Changing a nanobody's interface with a PLC-beta PH domain-containing protein

The target is a PLC-beta PH domain-containing protein from Clupeocephala: MASAQPGVHALKLQPPSVSHTLRTGSNFIKWDEDLSTVTPVTLCVDPHGFYLYWTDQNKETELLELTLIKDVRTGRNTKTPKEAKLRELLDVGNLVGRLENRMVTVVTALDLVNINQLNFIATQEDEAKLWCEALFSLSSNLLSHNLSRDQSLLKILMTLGL

The starting nanobody, numbered sequentially rather than by an antibody scheme, is: QVQLVESGGGLVQAGGSLRLSCAASGFTENIVEMAWYRQAPGKEREWVAAIALRSNYRKYADSVKGRFTISRDNAKNTVYLQMNSLKPEDTAVYYCYVGLYRDYWGQGTQVTVSA

Predicted starting complex, target first:
């Protein structure tokens, strides 16, 4: 249970809000640095604010719990593909910005040892900037309020009469 | 106290124009994106347009592309919706929306487009 200050429990129990662009989704290219591959995906956040998820061309979907997100980066704080073939492929059809400014890097951590990065390349710099800011804000607010985790517990407690 | 205040609605003839405004105040967190939604009688609320507040990223529903333009004035924490070539099917209550850790809706402004 999250209990930060007096009055936190006075808020209605509501799912966390997800901004419009995040819930409707955007087209990205997911870059796997270890495999040196790129995959077109549609990146979304579920409307209840539990998961970041992406769906590839084979309709296969992967999920990441938002609470695992520790940072979201764009611009000079991101890695970009160094291989000339990948950079050329990623610049085809992109007329609206530099690759690093189109990068959205999601930093996840299960613990101090298991730190991972997911790299999503937007079609334009302005889109990457919006996603980076919105996703970081959402994940930071979830840590503050932890509402999504408490909803399942509250339902169980209400069912048991506790 | 958080407020979203819409203005600029009214009655207009088909083919006419209106400009809606939404002023945001009382937010302690930085607003990332603002959007317009609308709801016609007997229909579900539908999205119309969205704008990022710190970049030039903008989106429009297909039904309004080319006719509506969303813009912002960050000094006033205000977004605008310029509605041109209005049609009777644009008749609705228009709501301003901010999604942070919870939903924030304005009270809405009525737009009525007469034939």
């Amino acid at each position: 249970m999250a209990s930060a200050q007096p009055g936190v429990h006075a808020l209605k129990l509501q799912p966390p809000s997800v901004s419009h662009t995040l819930r409707t989704g955007s087209n990205f290219i997911k870059w796997d640095e270890d495999l040196s591959t790129v995959t077109p995906v549609t990146l979304c956040v579920d409307p209840h604010g539990f998961y970041l998820y992406w769906t590839d061309q084979n309709k296969e979907t992967e999920l990441l719990e938002l609470t695992l997100i520790k940072d979201v980066r764009t611009g000079r704080n991101t890695k970009t593909p160094k291989e000339a073939k990948l950079r050329e492929l990623l610049d085809v059809g992109n007329l609206v910005g530099r690759l690093e400014n189109r990068m959205v890097t999601v930093v996840t951590a299960l613990d101090l040892v298991n730190i991972n990065q997911l790299n999503f390349i937007a079609t334009q710099e302005d889109e990457a900037k919006l996603w980076c800011e919105a996703l970081f804000s959402l994940s930071s607010n979830l840590l503050s309020h932890n509402l999504s985790r408490d909803q399942s517990l509250l339902k169980i407690l209400m069912t048991l009469g506790l | 106290q958080v407020q979203l205040v819409e203005s600029g609605g009214g009655l207009v003839q088909a083919g006419g124009s209106l400009r809606l405004s939404c002023a945001a105040s009382g937010f302690t967190e930085n607003i990332v994106e603002m959007a317009w939604y609308r709801q016609a009688p007997g229909k579900e609320r539908e999205w119309v347009a969205a704008i990022a507040l710190r970049s030039n990223y903008r989106k429009y529903a297909d039904s309004v592309k080319g006719r509506f333009t969303i813009s912002r004035d960050n000094a006033k924490n205000t977004v605008y919706l310029q509605m041109n070539s209005l049609k009777p099917e644009d008749t609705a209550v228009y709501y301003c929306y901010v999604g942070l850790y919870r939903d924030y809706w304005g009270q809405g402004t009525q737009v009525t487009v007469s034939a």

However plausible they seem, all structures and binding effects here are predictions, not measurements.

What happens when the nanobody takes p.Glu33Asn and p.Gly99Val? Glu33, in CDR1, hydrogen-bonds to target His20 and Thr21, while Gly99, in CDR3, grazes target Ser17 and Ser19. The pair is predicted to be strongly deleterious, and no reliable pose emerges. Asparagine may be too short to replace glutamate, though valine could also be responsible.

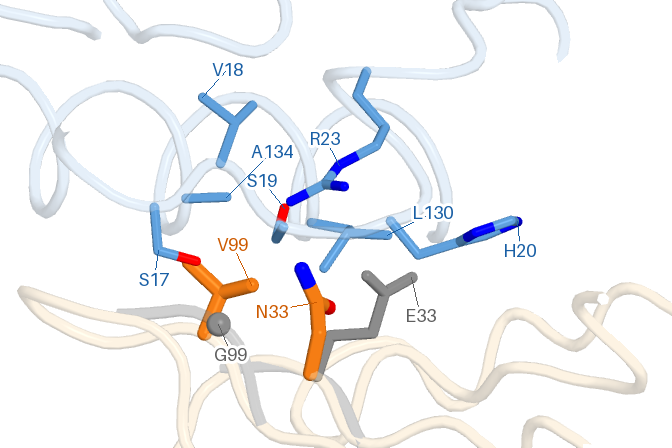
Changes p.Glu33Asn and p.Gly99Val overlaid on the starting pose near target Ser19 and His20, with old side chains gray, new ones orange and target residues blue. Throughout, dashed lines are the polar contacts of just the one model drawn; the description keeps to bonds found in a majority of the models.

How do p.Asn56Thr and p.Tyr57Thr fare in CDR2? Asn56's backbone bonds to target Asp126. Tyr57 lies against target Gln124, Asp126, Glu127 and Leu130, hydrogen-bonding to Glu127. The variant underperforms badly in silico, with no dependable placement. Threonine probably cannot cover the helical surface that the ring does.

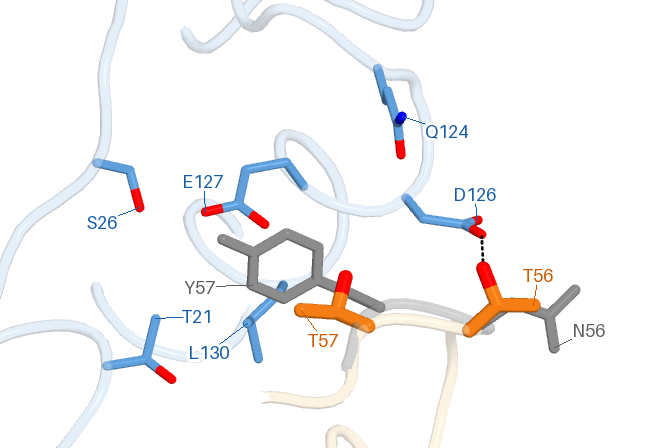
Changes p.Asn56Thr and p.Tyr57Thr near target Asp126, Glu127 and Leu130.

What about p.Val32Ile with p.Leu53Met? Val32, in CDR1, rests on target Glu133 and Ala134, whereas Leu53, in CDR2, has no lasting contact. This variant comes out ahead in the prediction and becomes the working design. Ile32 keeps the same partners and Met53 still has none. Isoleucine's extra carbon may fit the helix more snugly, but neither change is tested alone.

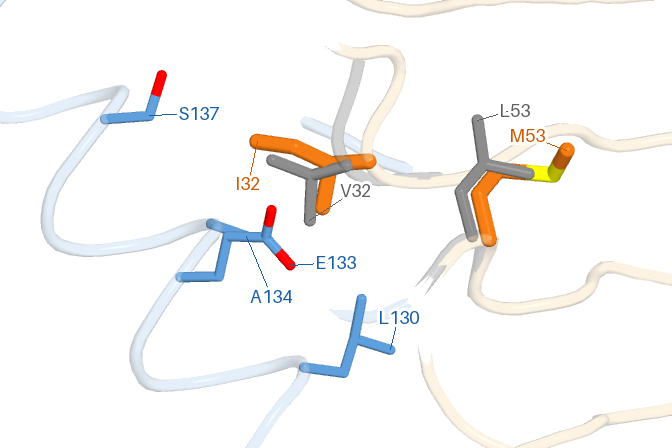
Changes p.Val32Ile and p.Leu53Met near target Glu133 and Ala134.

What do p.Ser55Arg and p.Tyr57Leu do? Ser55, in CDR2, nestles against target Asp126 and Lys129 and bonds to the Asp126 backbone, while Tyr57 covers the adjoining patch. The calculation heavily disfavors them and yields no trustworthy pose. Arginine may crowd serine's site, and leucine lacks a ring's flat face.

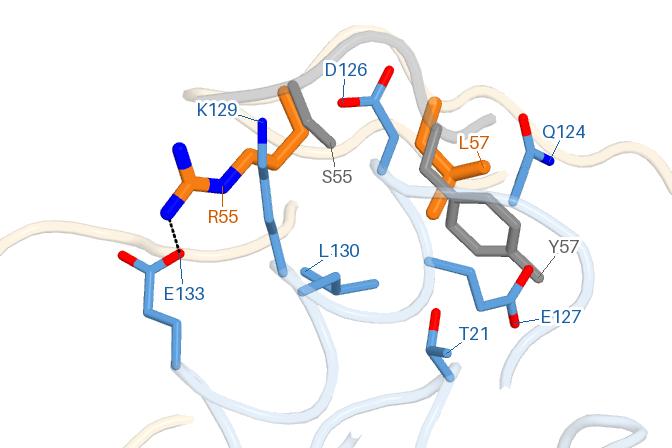
Changes p.Ser55Arg and p.Tyr57Leu near target Asp126, Lys129 and Leu130.

Does combining p.Arg54Gly and p.Tyr57Phe matter? Arg54, in CDR2, forms a salt bridge with target Glu133 and a backbone hydrogen bond with target Lys129. Tyr57's hydroxyl reaches target Glu127. The combination is predicted to be neutral, so the working design stands. Gly54 keeps the backbone bond and Phe57 the ring packing. The lost side-chain bonds may be dispensable, or a gain may offset a loss.

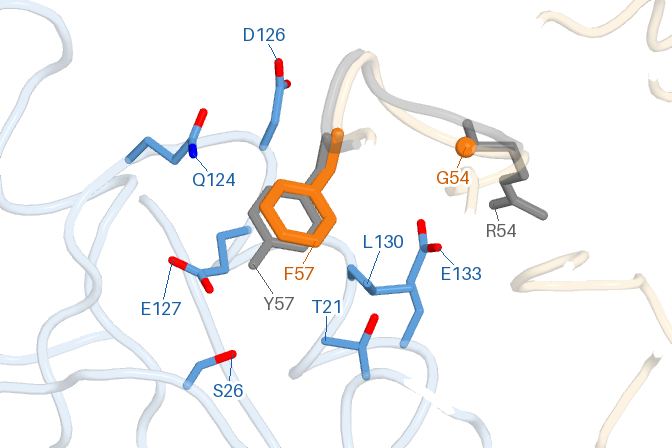
Changes p.Arg54Gly and p.Tyr57Phe near target Glu127, Leu130 and Glu133.

And if p.Tyr57Phe comes with p.Tyr101Asp? Tyr57 still lies across target Glu127 and Leu130, and Tyr101, in CDR3, packs against and hydrogen-bonds to target Asn141. The variant outperforms the working design in silico and replaces it. Phe57 preserves the packing, Asp101 only brushes target Ser17 and Asn141, and the nanobody's Arg102 gains a backbone bond to Ser17. CDR3 may settle better, although the credit cannot be divided.

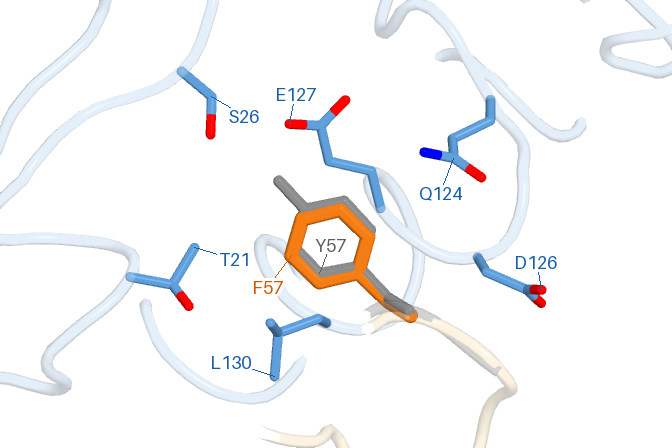
Change p.Tyr57Phe near target Asp126, Glu127 and Leu130.

Where do p.Tyr97Leu and p.Gly99Pro lead? In CDR3, Tyr97 now only skims target Ser17, Val18 and Arg23, and Gly99 skims Ser17. They are predicted to be highly beneficial, and both enter the working design. Pro99 sits against target Ser19, while Leu97 has no persistent contact. Hydrogen bonds actually disappear, from nanobody Tyr37 to target His20 and Arg23 and from nanobody Arg102 to target Ser17. Proline may compensate by stiffening the loop in a suitable shape.

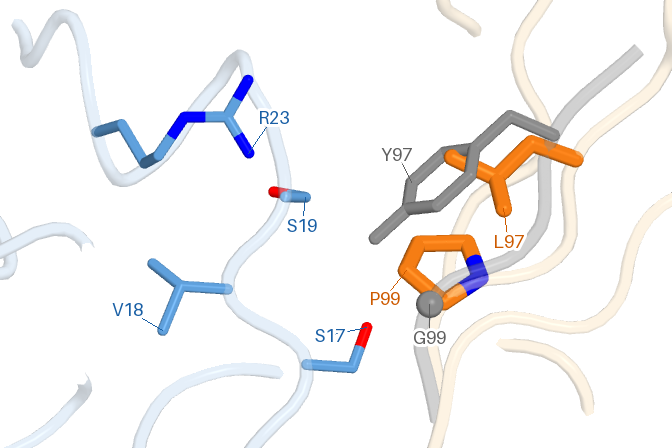
Changes p.Tyr97Leu and p.Gly99Pro near target Ser17, Val18, Ser19 and Arg23.

What follows from p.Phe57Tyr with p.Pro99Asp? Phe57 covers target Asp126, Glu127 and Leu130, and Pro99 meets target Ser19. The variant comes out far behind in the prediction. Tyr57 regains its bond to Glu127 and Asp99 touches target Val18 and Ser19, but nanobody Asn56 loses its bond to Asp126. Since tyrosine served at 57 earlier, replacing the rigid proline with a charged residue is the likelier cause.

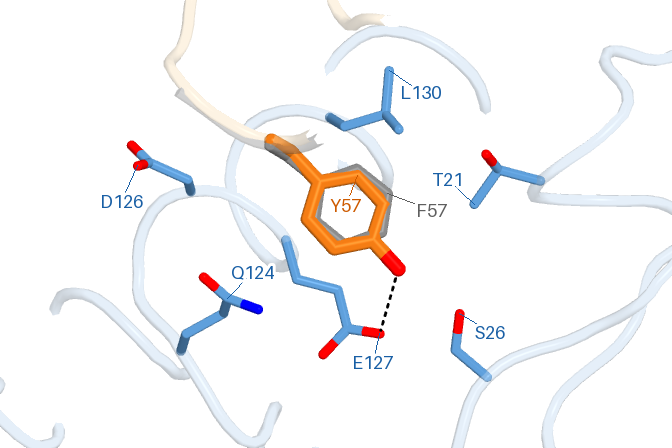
Change p.Phe57Tyr near target Gln124, Glu127 and Leu130.

How does CDR2 respond to p.Arg54Lys and p.Lys59Tyr? Arg54 pairs with target Glu133, and Lys59 hydrogen-bonds to target Thr24 and the Gly25 backbone. The calculation disfavors the pair. Lys54 retains the salt bridge, while Tyr59 switches to target Thr21, Ser26, Glu127 and Trp131, and nanobody Ser55 stops packing against target Lys129. Lysine's original bonds may be worth more than tyrosine's new ones.

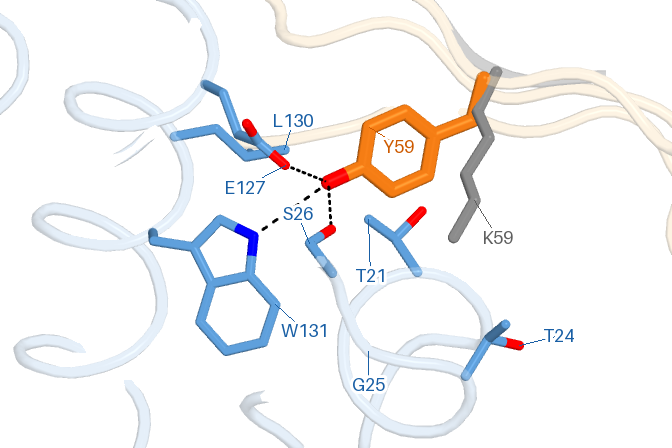
Change p.Lys59Tyr near target Thr21, Thr24, Ser26, Glu127 and Trp131.

What is the effect of p.Glu33Tyr and p.Ala52Phe? Glu33 now hydrogen-bonds to target Ser19 and Thr21, and Ala52, in CDR2, touches target Leu130. Together they are predicted to be very harmful, leaving the binding geometry uncertain. The rings probably need more room than this part of the interface offers.

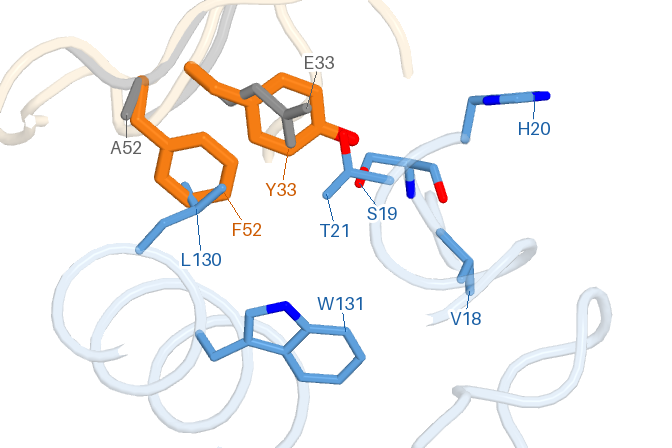
Changes p.Glu33Tyr and p.Ala52Phe overlaid on the working design's pose near target Ser19, Thr21 and Leu130.

What of p.Glu33Gln and p.Ala52Val at the same positions? Glu33 is held by target Ser19 and Thr21, with Ala52 against target Leu130. The design underperforms severely in silico, again without a credible pose. The target's hydroxyls may prefer a charged acceptor, or even valine may be too bulky beside Leu130.

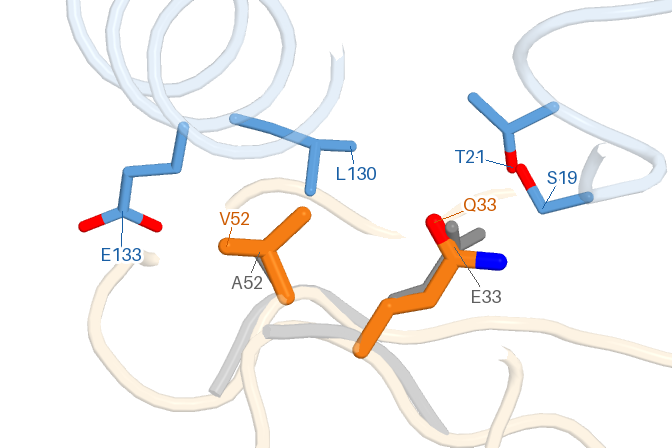
Changes p.Glu33Gln and p.Ala52Val overlaid on the working design's pose near target Ser19, Thr21 and Leu130.

How do p.Ile32Arg and p.Lys59Asn compare? Ile32 leans on target Glu133 and Ala134, and Lys59 reaches target Thr24 and Gly25. The prediction puts this variant far behind and cannot place it reliably. Arginine may suit a compact packing site poorly despite the nearby glutamate, and asparagine lacks lysine's reach.

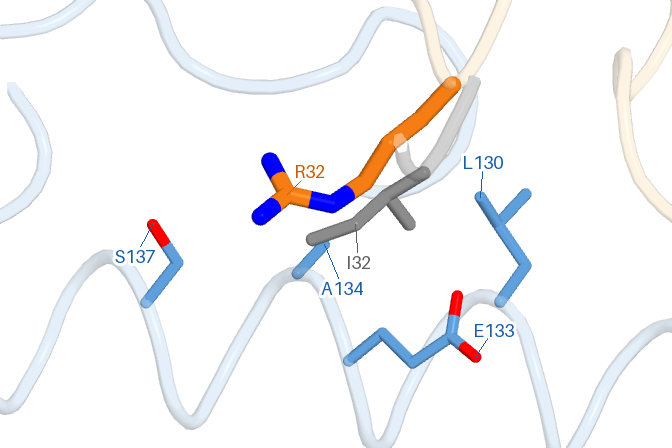
Change p.Ile32Arg near target Leu130, Glu133 and Ala134.

What happens in CDR3 with p.Pro99Gln and p.Asp101Glu? Pro99 rests on target Ser19, while Asp101 grazes target Ser17 and Asn141. These changes are predicted to be deleterious. Gln99 adds bonds to the backbone of target Val18 and His20, and Glu101 remains peripheral. However, nanobody Glu33 exchanges its Ser19 bond for backbone bonds, and nanobody Lys59 releases target Gly25. A looser loop may outweigh the added contacts.

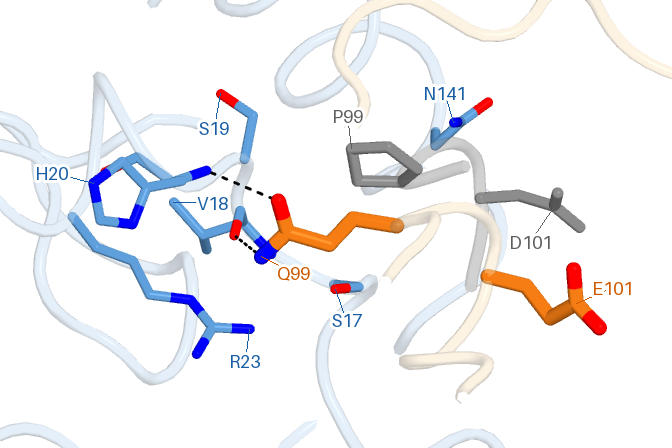
Changes p.Pro99Gln and p.Asp101Glu near target Val18, Ser19, His20 and Asn141.

Does pairing p.Ser55Arg with p.Leu100Ser make a difference? Ser55 bonds to the backbone of target Asp126, and Leu100, in CDR3, has only marginal contact with target Ser17. The pair is strongly disfavored by the calculation. Ser100 stays marginal, and Arg55 gains a salt bridge with target Glu133. Yet serine's bond is gone, as are the backbone bonds from nanobody Arg54 and Asn56 to target Lys129 and Asp126. Arginine plausibly pries CDR2 away from the helix.

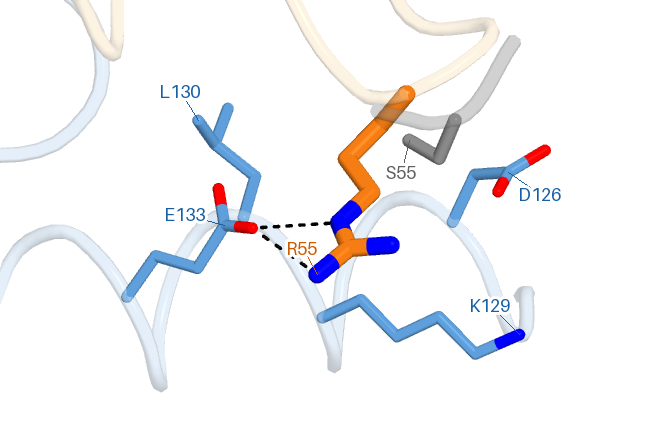
Change p.Ser55Arg near target Asp126, Lys129 and Glu133.

What comes of p.Ile32Leu and p.Arg54Pro? Ile32 contacts target Glu133 and Ala134, while Arg54 bridges to Glu133 and bonds through its backbone to target Lys129. A very harmful effect is predicted, with no convincing pose. Proline may distort a backbone arrangement that glycine and lysine both preserve, and leucine's different branching could contribute.

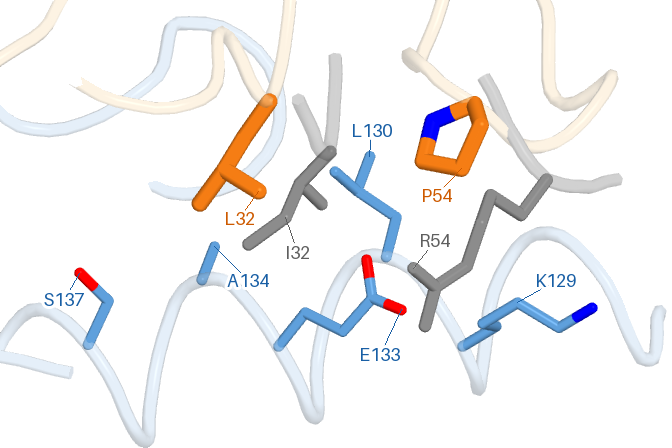
Changes p.Ile32Leu and p.Arg54Pro near target Lys129, Glu133 and Ala134.

How do p.Glu29Ser and p.Asp101Tyr perform? Glu29, in CDR1, brushes target Asn141, and Asp101 brushes target Ser17 and Asn141. The calculation finds them roughly neutral, and the working design is unchanged. Ser29 makes no stable contact and Tyr101 merely skims target Pro15, Pro16 and Ser17, suggesting that both positions are tolerant edges.

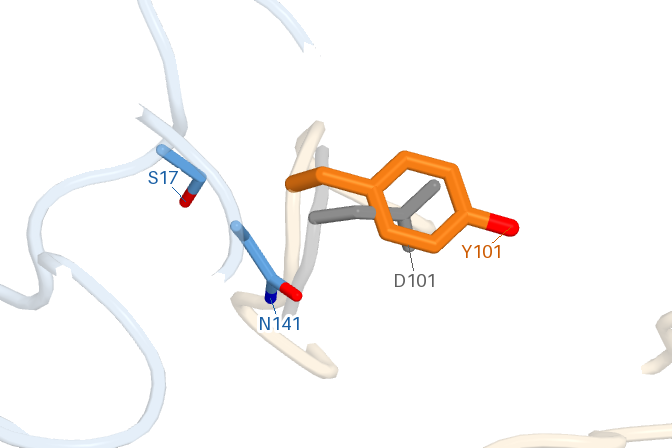
Change p.Asp101Tyr near target Ser17 and Asn141.

The best design overall carries p.Val32Ile, p.Leu53Met, p.Tyr57Phe, p.Tyr97Leu, p.Gly99Pro and p.Tyr101Asp. It far outperforms the start in silico, with a confidently predicted interface: QVQLVESGGGLVQAGGSLRLSCAASGFTENIIEMAWYRQAPGKEREWVAAIAMRSNFRKYADSVKGRFTISRDNAKNTVYLQMNSLKPEDTAVYYCLVPLDRDYWGQGTQVTVSA

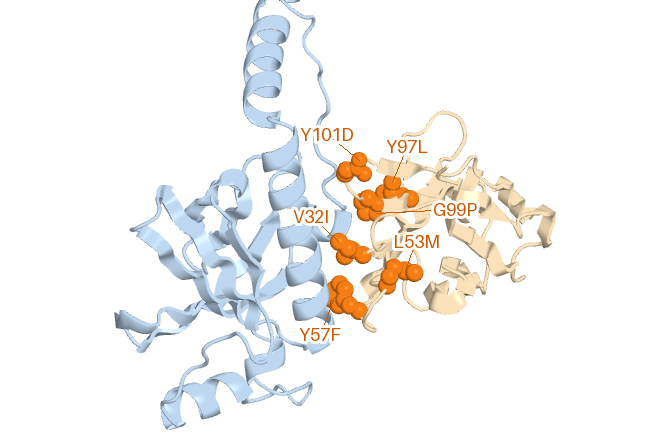
The final complex, with the target pale blue, the nanobody pale orange and side chains that differ from the start as orange spheres.

So what does this target want? Because changes come in pairs, preferences at single positions remain inferences. Against the target helix from Asp126 to Ala134, the predictions favor a close-fitting nanobody surface: isoleucine at 32, small alanine and serine at 52 and 55, and an aromatic ring at 57. The backbone bonds from nanobody positions 54 and 56 appear more valuable than a salt bridge to target Glu133.

Along target Ser17 to Gly25, the predictions favor glutamate at nanobody position 33, long, positively charged lysine at 59, and proline at 99, here accompanied by leucine at 97. Nanobody Trp47 against target His20 and Asp103 bonded to target Ser17 complete the interface, though neither is varied. Positions 29 and 101 look flexible in what they accept.

The calculations argue against bulk at nanobody positions 52 and 55, arginine at 32, proline at 54, and giving up Glu33, Lys59, Pro99 or the ring at 57. Extra hydrogen bonds or salt bridges are not predicted to help when they come at the expense of the existing fit.